How can a small helical protein grip a surface where oily and charged side chains lie close together? It has to cover the nonpolar groups without stranding the charges away from water. The target here is a bacterial VRR-NUC domain-containing protein, and the design is a 67-residue minibinder. Every structure and every verdict on binding below comes from computation, not experiment.

Target sequence: MPKKKKPLIPLLPEVMDFRLANDERLEKKIQSDIMKYLKSVPYSSFAKIAQGPWSKDGVSDIVGCFYGRSVVMEVKRKTTEPTALQATYLNDNVKARGFSAVVRSVPDAKEVIRRIWFQIRNEI

Starting binder: DRAELAARLKSILARAKALVEKNGGKDRKIQVFYDQVKFYLKQLEEGGPVTQEEVDSAEAKVKKLEQ

Modelled complex:
Amino acid sequence: MPKKKKPLIPLLPEVMDFRLANDERLEKKIQSDIMKYLKSVPYSSFAKIAQGPWSKDGVSDIVGCFYGRSVVMEVKRKTTEPTALQATYLNDNVKARGFSAVVRSVPDAKEVIRRIWFQIRNEI
Amino acid sequence: DRAELAARLKSILARAKALVEKNGGKDRKIQVFYDQVKFYLKQLEEGGPVTQEEVDSAEAKVKKLEQ
């Protein structure tokens, strides 16, 4: 019997985790298209985080802000989940009152922005 | 149903644009609201999700801002 994947650190309920589309492309291509979409989002500033030999493990692929709120997004393919370090980073950002998400397609990133904007509509 | 939501958003957008112009583009809260309605309408026209709650909330807000 094949063994299930090792238990991952569970995401806090506040972490958005979407699978709204079946994007089967490589993670790099999904990430590139998500960044292209995010550049069109008004009142935001997002950057793709480059991984290097001295990079802190677990830092989300995309980090930025939207109306002054921290927003971090981990990009995954349809069938994969954040690693334990990635989940810790996403959870810590939520604990710090930021917004965190796992996104697997451009529709997922659009949903993240829609939900944040609606949630903060009366604070901005 | 989607056509009705789109018609409501177009009306709300026109009302929000009038508010932006009335305030000379200087009210950041009105500008943000206008841009939010524009984003909702674009999302709906592209086949994306927009809920009746979101449209109802936008309609209430434009009415309040017009007072």
């Amino acid at each position: 019997m094949p063994k299930k994947k090792k238990p991952l650190i569970p995401l806090l309920p506040e972490v958005m985790d979407f699978r709204l589309a079946n994007d089967e492309r490589l993670e790099k291509k999904i990430q590139s298209d998500i960044m292209k979409y995010l550049k069109s989002v008004p009142y935001s500033s997002f950057a793709k985080i480059a991984q290097g030999p001295w990079s802190k493990d677990g830092v989300s692929d995309i980090v930025g802000c939207f109306y002054g709120r921290s927003v971090v997004m981990e990009v995954k393919r349809k069938t994969t989940e954040p690693t334990a370090l990635q989940a810790t980073y996403l959870n810590d950002n939520v604990k710090a009152r930021g917004f965190s998400a796992v996104v697997r397609s451009v529709p997922d990133a659009k949903e993240v922005i829609r939900r944040i904007w609606f949630q903060i509509r009366n604070e901005i | 149903d989607r056509a009705e939501l789109a018609a409501r958003l177009k009306s709300i957008l026109a009302r929000a644009k009038a508010l932006v112009e009335k305030n000379g583009g200087k009210d950041r809260k009105i500008q943000v609201f206008y841009d939010q309605v524009k984003f909702y309408l674009k999302q709906l026209e592209e086949g994306g999700p927009v809920t009746q709650e979101e449209v109802d909330s936008a309609e209430a807000k434009v009415k309040k801002l017009e007072q």

Each variant is made from, and compared with, the best design so far. Mutated residues are always the binder's.

Problem: Lys29 grazes target Ile124, Phe39 rests on target Ile113 and Trp117, and Glu54 lies against target Phe118 and forms a salt bridge with target Arg114. What follows from Lys29→Ile, Phe39→Tyr and Glu54→Leu?

Solution: The modelled interface deteriorates, and no reliable binding arrangement emerges. Losing the salt bridge or adding a hydroxyl at 39 could be responsible.

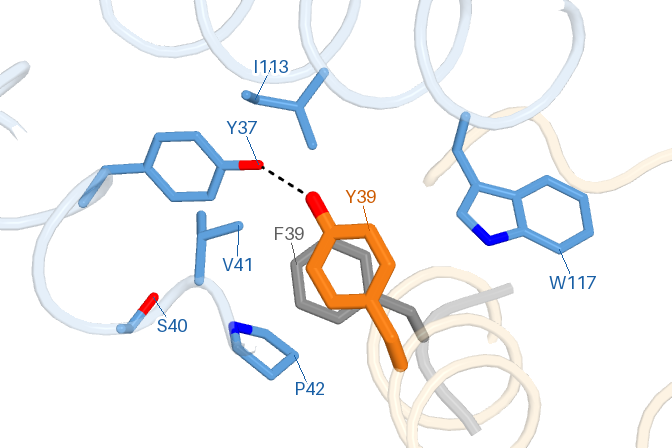
Phe39→Tyr near target Tyr37, Ile113 and Trp117, with the old side chain gray, the new one orange and target residues blue. Only one of the repeated predictions is pictured each time, with dashes for its possible hydrogen bonds; a bond that most other predictions lack is treated as absent in the text.

Problem: Gln31 brushes target Tyr43, Val32 nestles against target Tyr43, Tyr67 and Ile124, and Pro49 meets target Arg114. How do Gln31→Trp, Val32→Trp and Pro49→Asp fare?

Solution: The combination is predicted to be damaging. The binder's placement becomes uncertain, perhaps because neighboring tryptophans crowd the site.

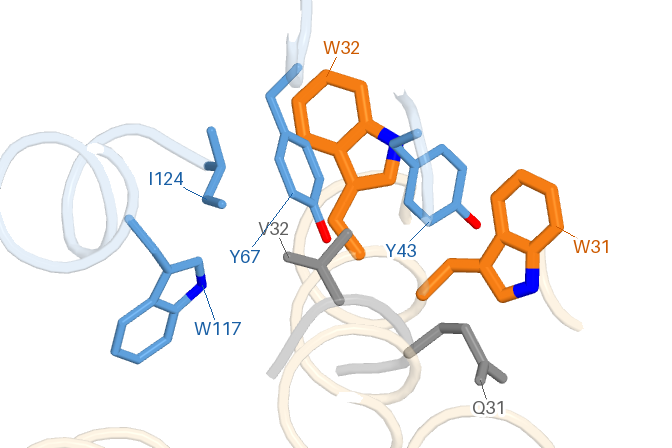
Val32→Trp and Gln31→Trp beside target Tyr43, Tyr67 and Ile124.

Problem: Tyr40 skims target Arg114 and Phe118. Glu53 and Ser57 also touch that phenylalanine, and Ser57 hydrogen-bonds to target Arg121. What about Tyr40→Arg, Glu53→Val and Ser57→Asn?

Solution: This variant is inferior by the score and has no dependable pose. Arg40 might repel target Arg114, although any of the mutations could contribute.

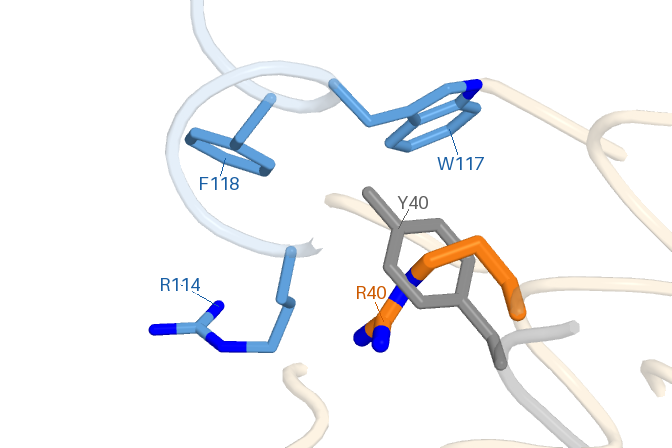
Tyr40→Arg near target Arg114, Trp117 and Phe118.

Problem: Glu53 and Glu54 both contact target Phe118, and Glu54 pairs with target Arg114. What do Glu53→Leu and Glu54→Arg do?

Solution: The modelled interface deteriorates, leaving no convincing complex. Turning a charge attraction into a repulsion is a plausible cause.

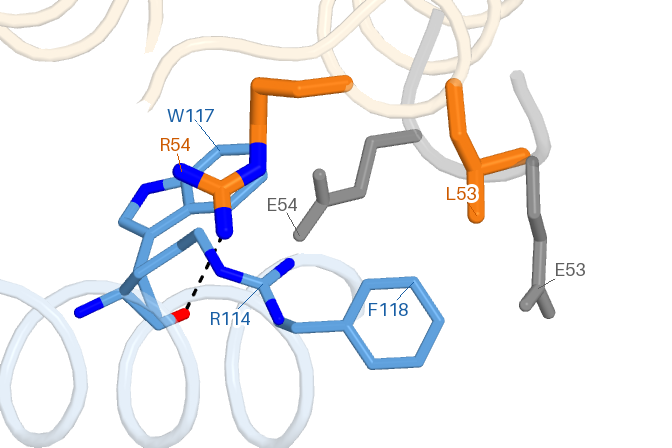
Glu54→Arg and Glu53→Leu near target Arg114 and Phe118.

Problem: Lys29 lies at the fringe of target Ile124, while Glu54 bridges to target Arg114. How does Lys29→Val with Glu54→Lys compare?

Solution: By the score it is inferior, again without a settled pose. The peripheral role of Lys29 makes the charge reversal at 54 the likelier explanation.

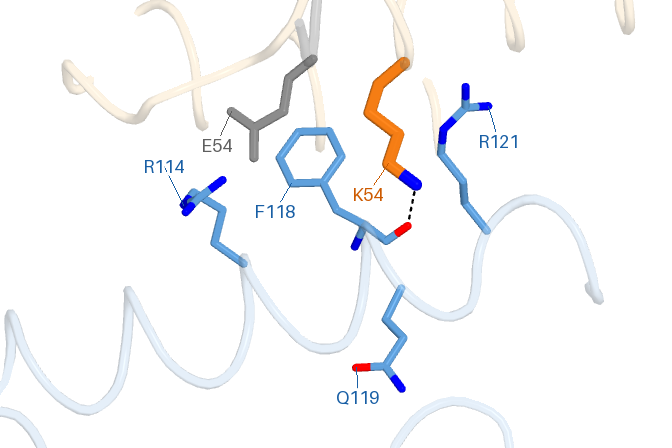
Glu54→Lys near target Arg114, Phe118 and Arg121.

Problem: Phe39 sits on target Ile113 and Trp117. What is the effect of Phe39→Leu alone?

Solution: The mutation is predicted to be damaging, and the complex cannot be modelled with confidence. Leucine is also hydrophobic, so the size or flatness of the ring probably matters.

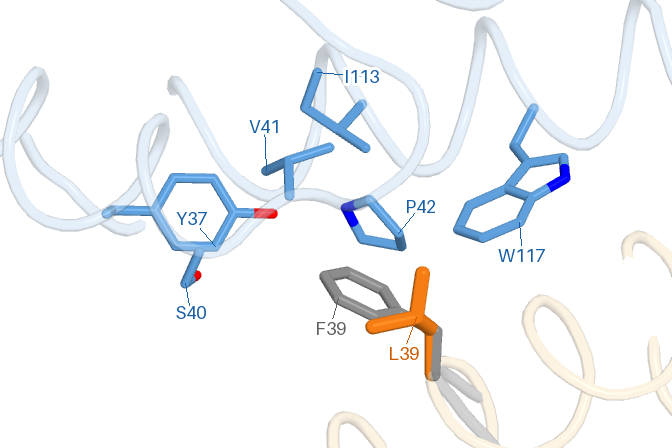
Phe39→Leu, laid onto the earlier design's pose, near target Ile113 and Trp117.

Problem: Val32 contacts target Tyr43, Tyr67 and Ile124. What does Val32→Ile change?

Solution: It is predicted to be tolerated, with about the same standing, and is not kept. Ile32 reaches both tyrosines but no longer target Ile124, so the extra carbon seems to add little.

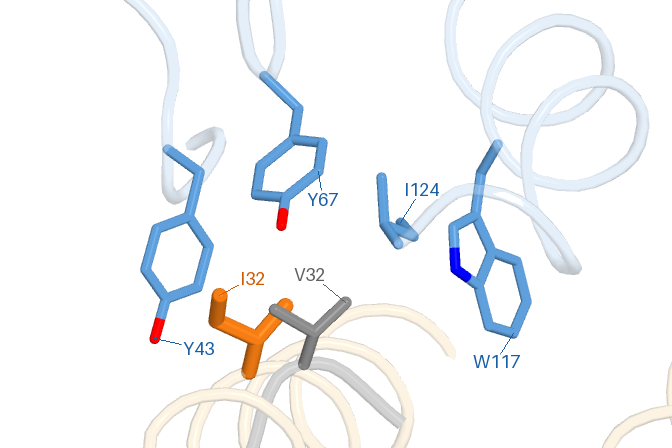
Val32→Ile among target Tyr43, Tyr67 and Ile124.

Problem: Glu46 forms a salt bridge with target Lys110. What happens with Glu46→Val?

Solution: The score is essentially level, and the starting design stays. The binder shifts, bringing Val46 against target Ser40, Asp35 to target Tyr67 and Phe39 to target Phe66. These gains may offset the lost bridge and lost contacts with target Tyr43 and Phe118.

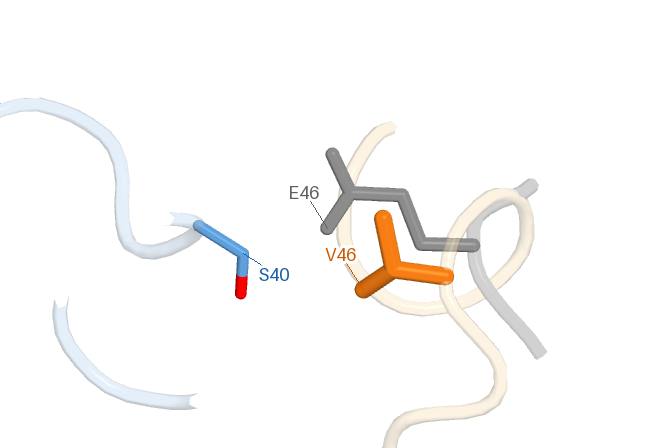
Glu46→Val beside target Ser40, with the old binder laid onto the new pose.

Problem: Phe39 covers target Ile113 and Trp117, while Gln31 only grazes target Tyr43, and Tyr40 target Arg114 and Phe118. How do Gln31→Tyr, Phe39→Met and Tyr40→Val perform?

Solution: The modelled interface deteriorates and the pose is unresolved. Removing adjacent rings may leave too little nonpolar surface, though no mutation is isolated.

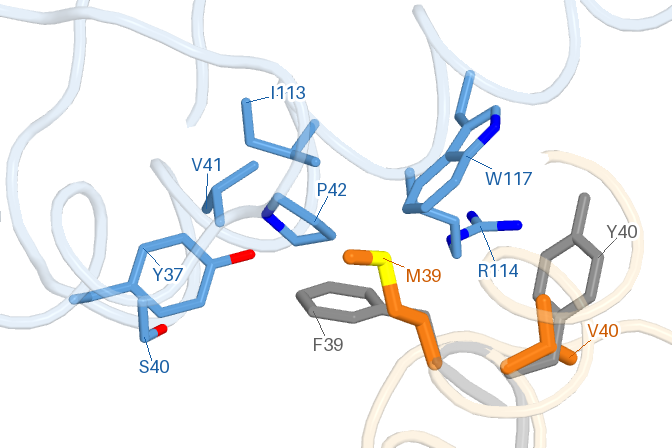
Phe39→Met and Tyr40→Val, laid onto the earlier design's pose, near target Ile113, Arg114 and Trp117.

Problem: Gln36 lies against target Trp117 and hydrogen-bonds to its backbone. What comes of Gln36→Pro?

Solution: Proline is predicted to be damaging, with no trustworthy pose. It cannot make that bond and probably distorts the binder's second helix.

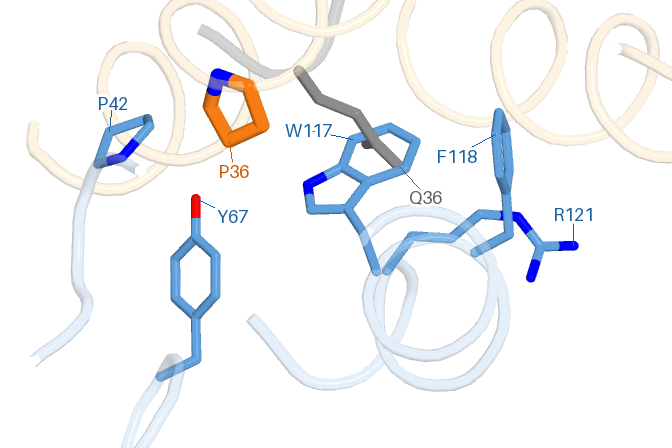
Gln36→Pro near target Pro42, Tyr67 and Trp117.

Problem: With Phe39 resting on target Ile113 and Trp117, how does Phe39→Ala rank?

Solution: It is inferior by the score and yields no clear arrangement. As with leucine, the smaller side chain presumably cannot fill the ring's place.

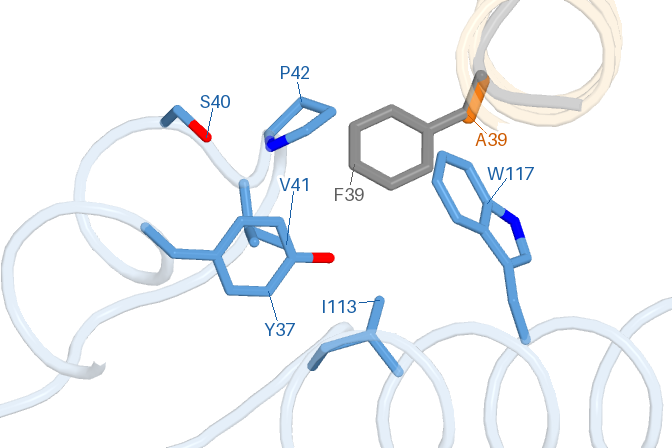
Phe39→Ala, laid onto the earlier design's pose, near target Ile113 and Trp117.

Problem: Glu54 pairs with target Arg114, Ser57 hydrogen-bonds to target Arg121, and both touch target Phe118. What results from Glu54→Gln and Ser57→Leu?

Solution: The modelled interface deteriorates, and the binder finds no definite position. Glutamine keeps the shape but not the charge, and leucine lacks a hydroxyl, so either loss may matter.

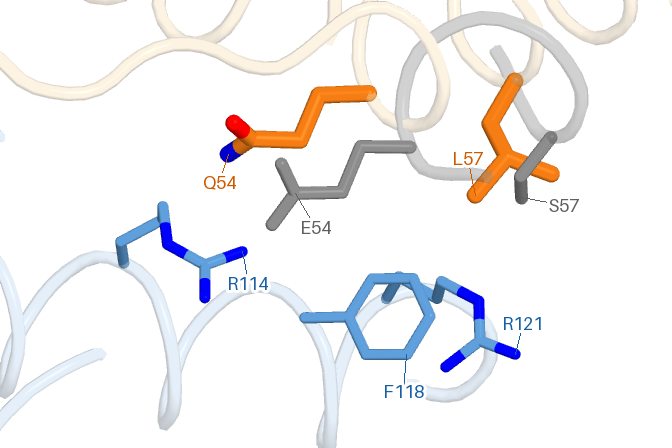
Glu54→Gln and Ser57→Leu near target Arg114, Phe118 and Arg121.

Problem: Tyr40 makes glancing contact with target Arg114 and Phe118, and Pro49 leans on that arginine. What about Tyr40→Phe with Pro49→Lys?

Solution: The pair is predicted to be advantageous and is carried forward. Phe40 settles against target Ile113, Arg114 and Trp117, Phe39 trades target Trp117 for Val41, and Gln43 gains a hydrogen bond to target Tyr37. Lys49 puts a like charge beside target Arg114, so easier burial of the hydroxyl-free ring is the more plausible benefit, though it is not tested separately.

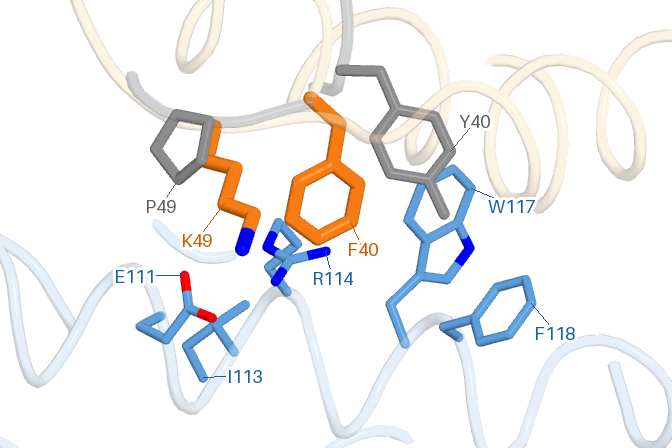
Pro49→Lys and Tyr40→Phe near target Ile113, Arg114 and Trp117.

Problem: Gln43 now hydrogen-bonds to target Tyr37 and lies against it and target Lys110. What does Gln43→Ser do?

Solution: The modelled interface improves, making this the best design so far. Ser43 merely brushes target Arg114, while Val32 gains target Trp117 and Phe39 exchanges target Tyr37 and Val41 for Arg114. Serine's own contacts do not explain the gain; its small size may let the helix reseat.

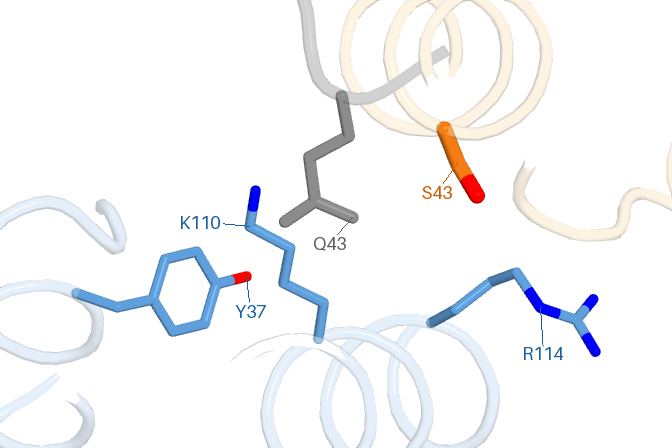
Gln43→Ser near target Tyr37, Lys110 and Arg114.

Problem: Val32 contacts target Tyr43, Tyr67, Trp117 and Ile124, Ser43 skims target Arg114, and Lys61 hydrogen-bonds to the backbone of target Arg121 and Ile124. How do Val32→Ile, Ser43→Tyr and Lys61→Glu fare?

Solution: The variant is far inferior by the score and is dropped. Tyr43 of the binder meets target Lys110 and Arg114 and hydrogen-bonds to target Glu111, but Ile32 keeps only the target tyrosines, Phe40 leaves target Trp117, and Glu61 loses the backbone bonds. Since Ile32 is tolerated in the starting design, bulk at 43 or the charge reversal at 61 is more suspect.

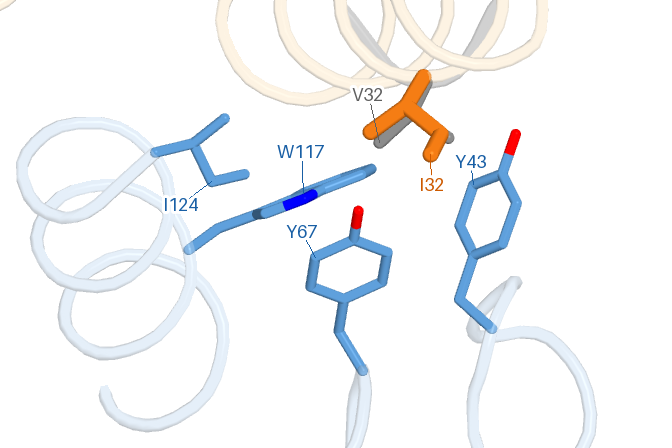
Val32→Ile near target Tyr43, Tyr67, Trp117 and Ile124.

Problem: Gln36 touches target Trp117 and Ile124 and bonds to the tryptophan's backbone, Glu54 engages target Arg114 and Phe118, and Ala58 has no steady partner. What follows from Gln36→Phe, Glu54→Asp and Ala58→Phe?

Solution: The modelled interface improves greatly, and all three are kept. Phe36 fits among target Pro42, Tyr43, Phe66, Trp117 and Ile124. Asp54 preserves the salt bridge and, like Phe58, contacts target Trp117. Phe39 gains target Tyr37, Val41 and Pro42, while Val32 loses target Trp117 and Ile124. Broader nonpolar burial probably explains the gain, but the credit cannot be divided.

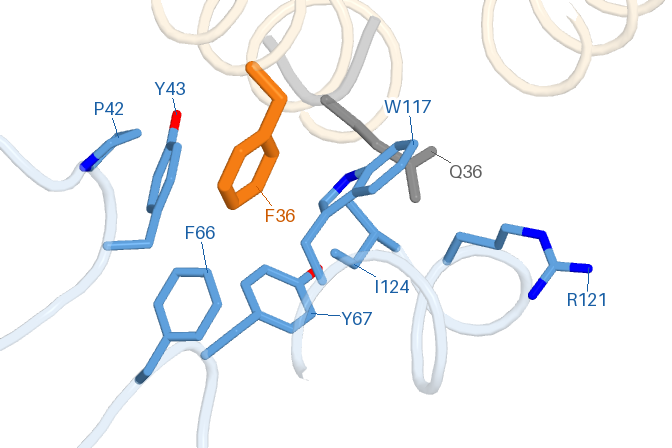
Gln36→Phe among target Pro42, Tyr43, Phe66, Trp117 and Ile124.

The best design overall combines Gln36→Phe, Tyr40→Phe, Gln43→Ser, Pro49→Lys, Glu54→Asp and Ala58→Phe. Its predicted interface is confidently modelled and far superior to the starting one.

Final binder: DRAELAARLKSILARAKALVEKNGGKDRKIQVFYDFVKFFLKSLEEGGKVTQEDVDSFEAKVKKLEQ

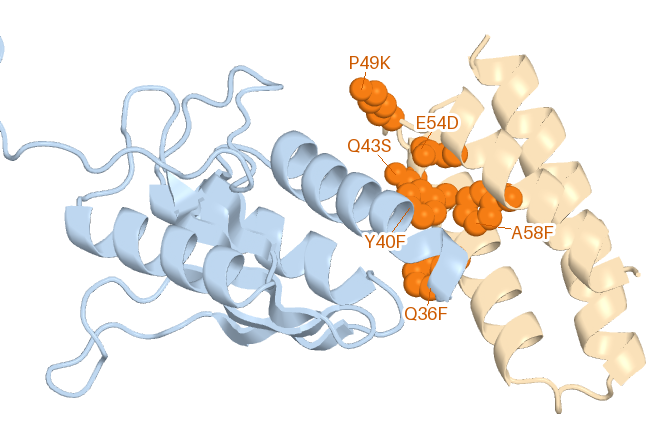
The whole final complex, with the target pale blue, the binder pale orange and side chains that differ from the start as orange spheres.

What does this target want from a binder? The predictions favor an aromatic center, with Phe36, Phe40 and Phe58 around target Trp117, and Phe39 against target Tyr37, Ile113 and residues 40 to 42. They favor an acid at binder position 54 facing target Arg114: every variant lacking one fares worse, though always alongside other mutations. A small serine suits binder position 43, and valine suffices at 32. At the edges, the best model retains Asp35 bonded to target Tyr43, Glu53 against target Phe118, and Lys61 bonded to the backbone of target Ile124.

The predictions argue most directly against shrinking Phe39 or placing proline at 36. Less certainly, they discourage tryptophans at 31 and 32, a positive charge at 40 or 54, bulk at 43 and an acid at 61.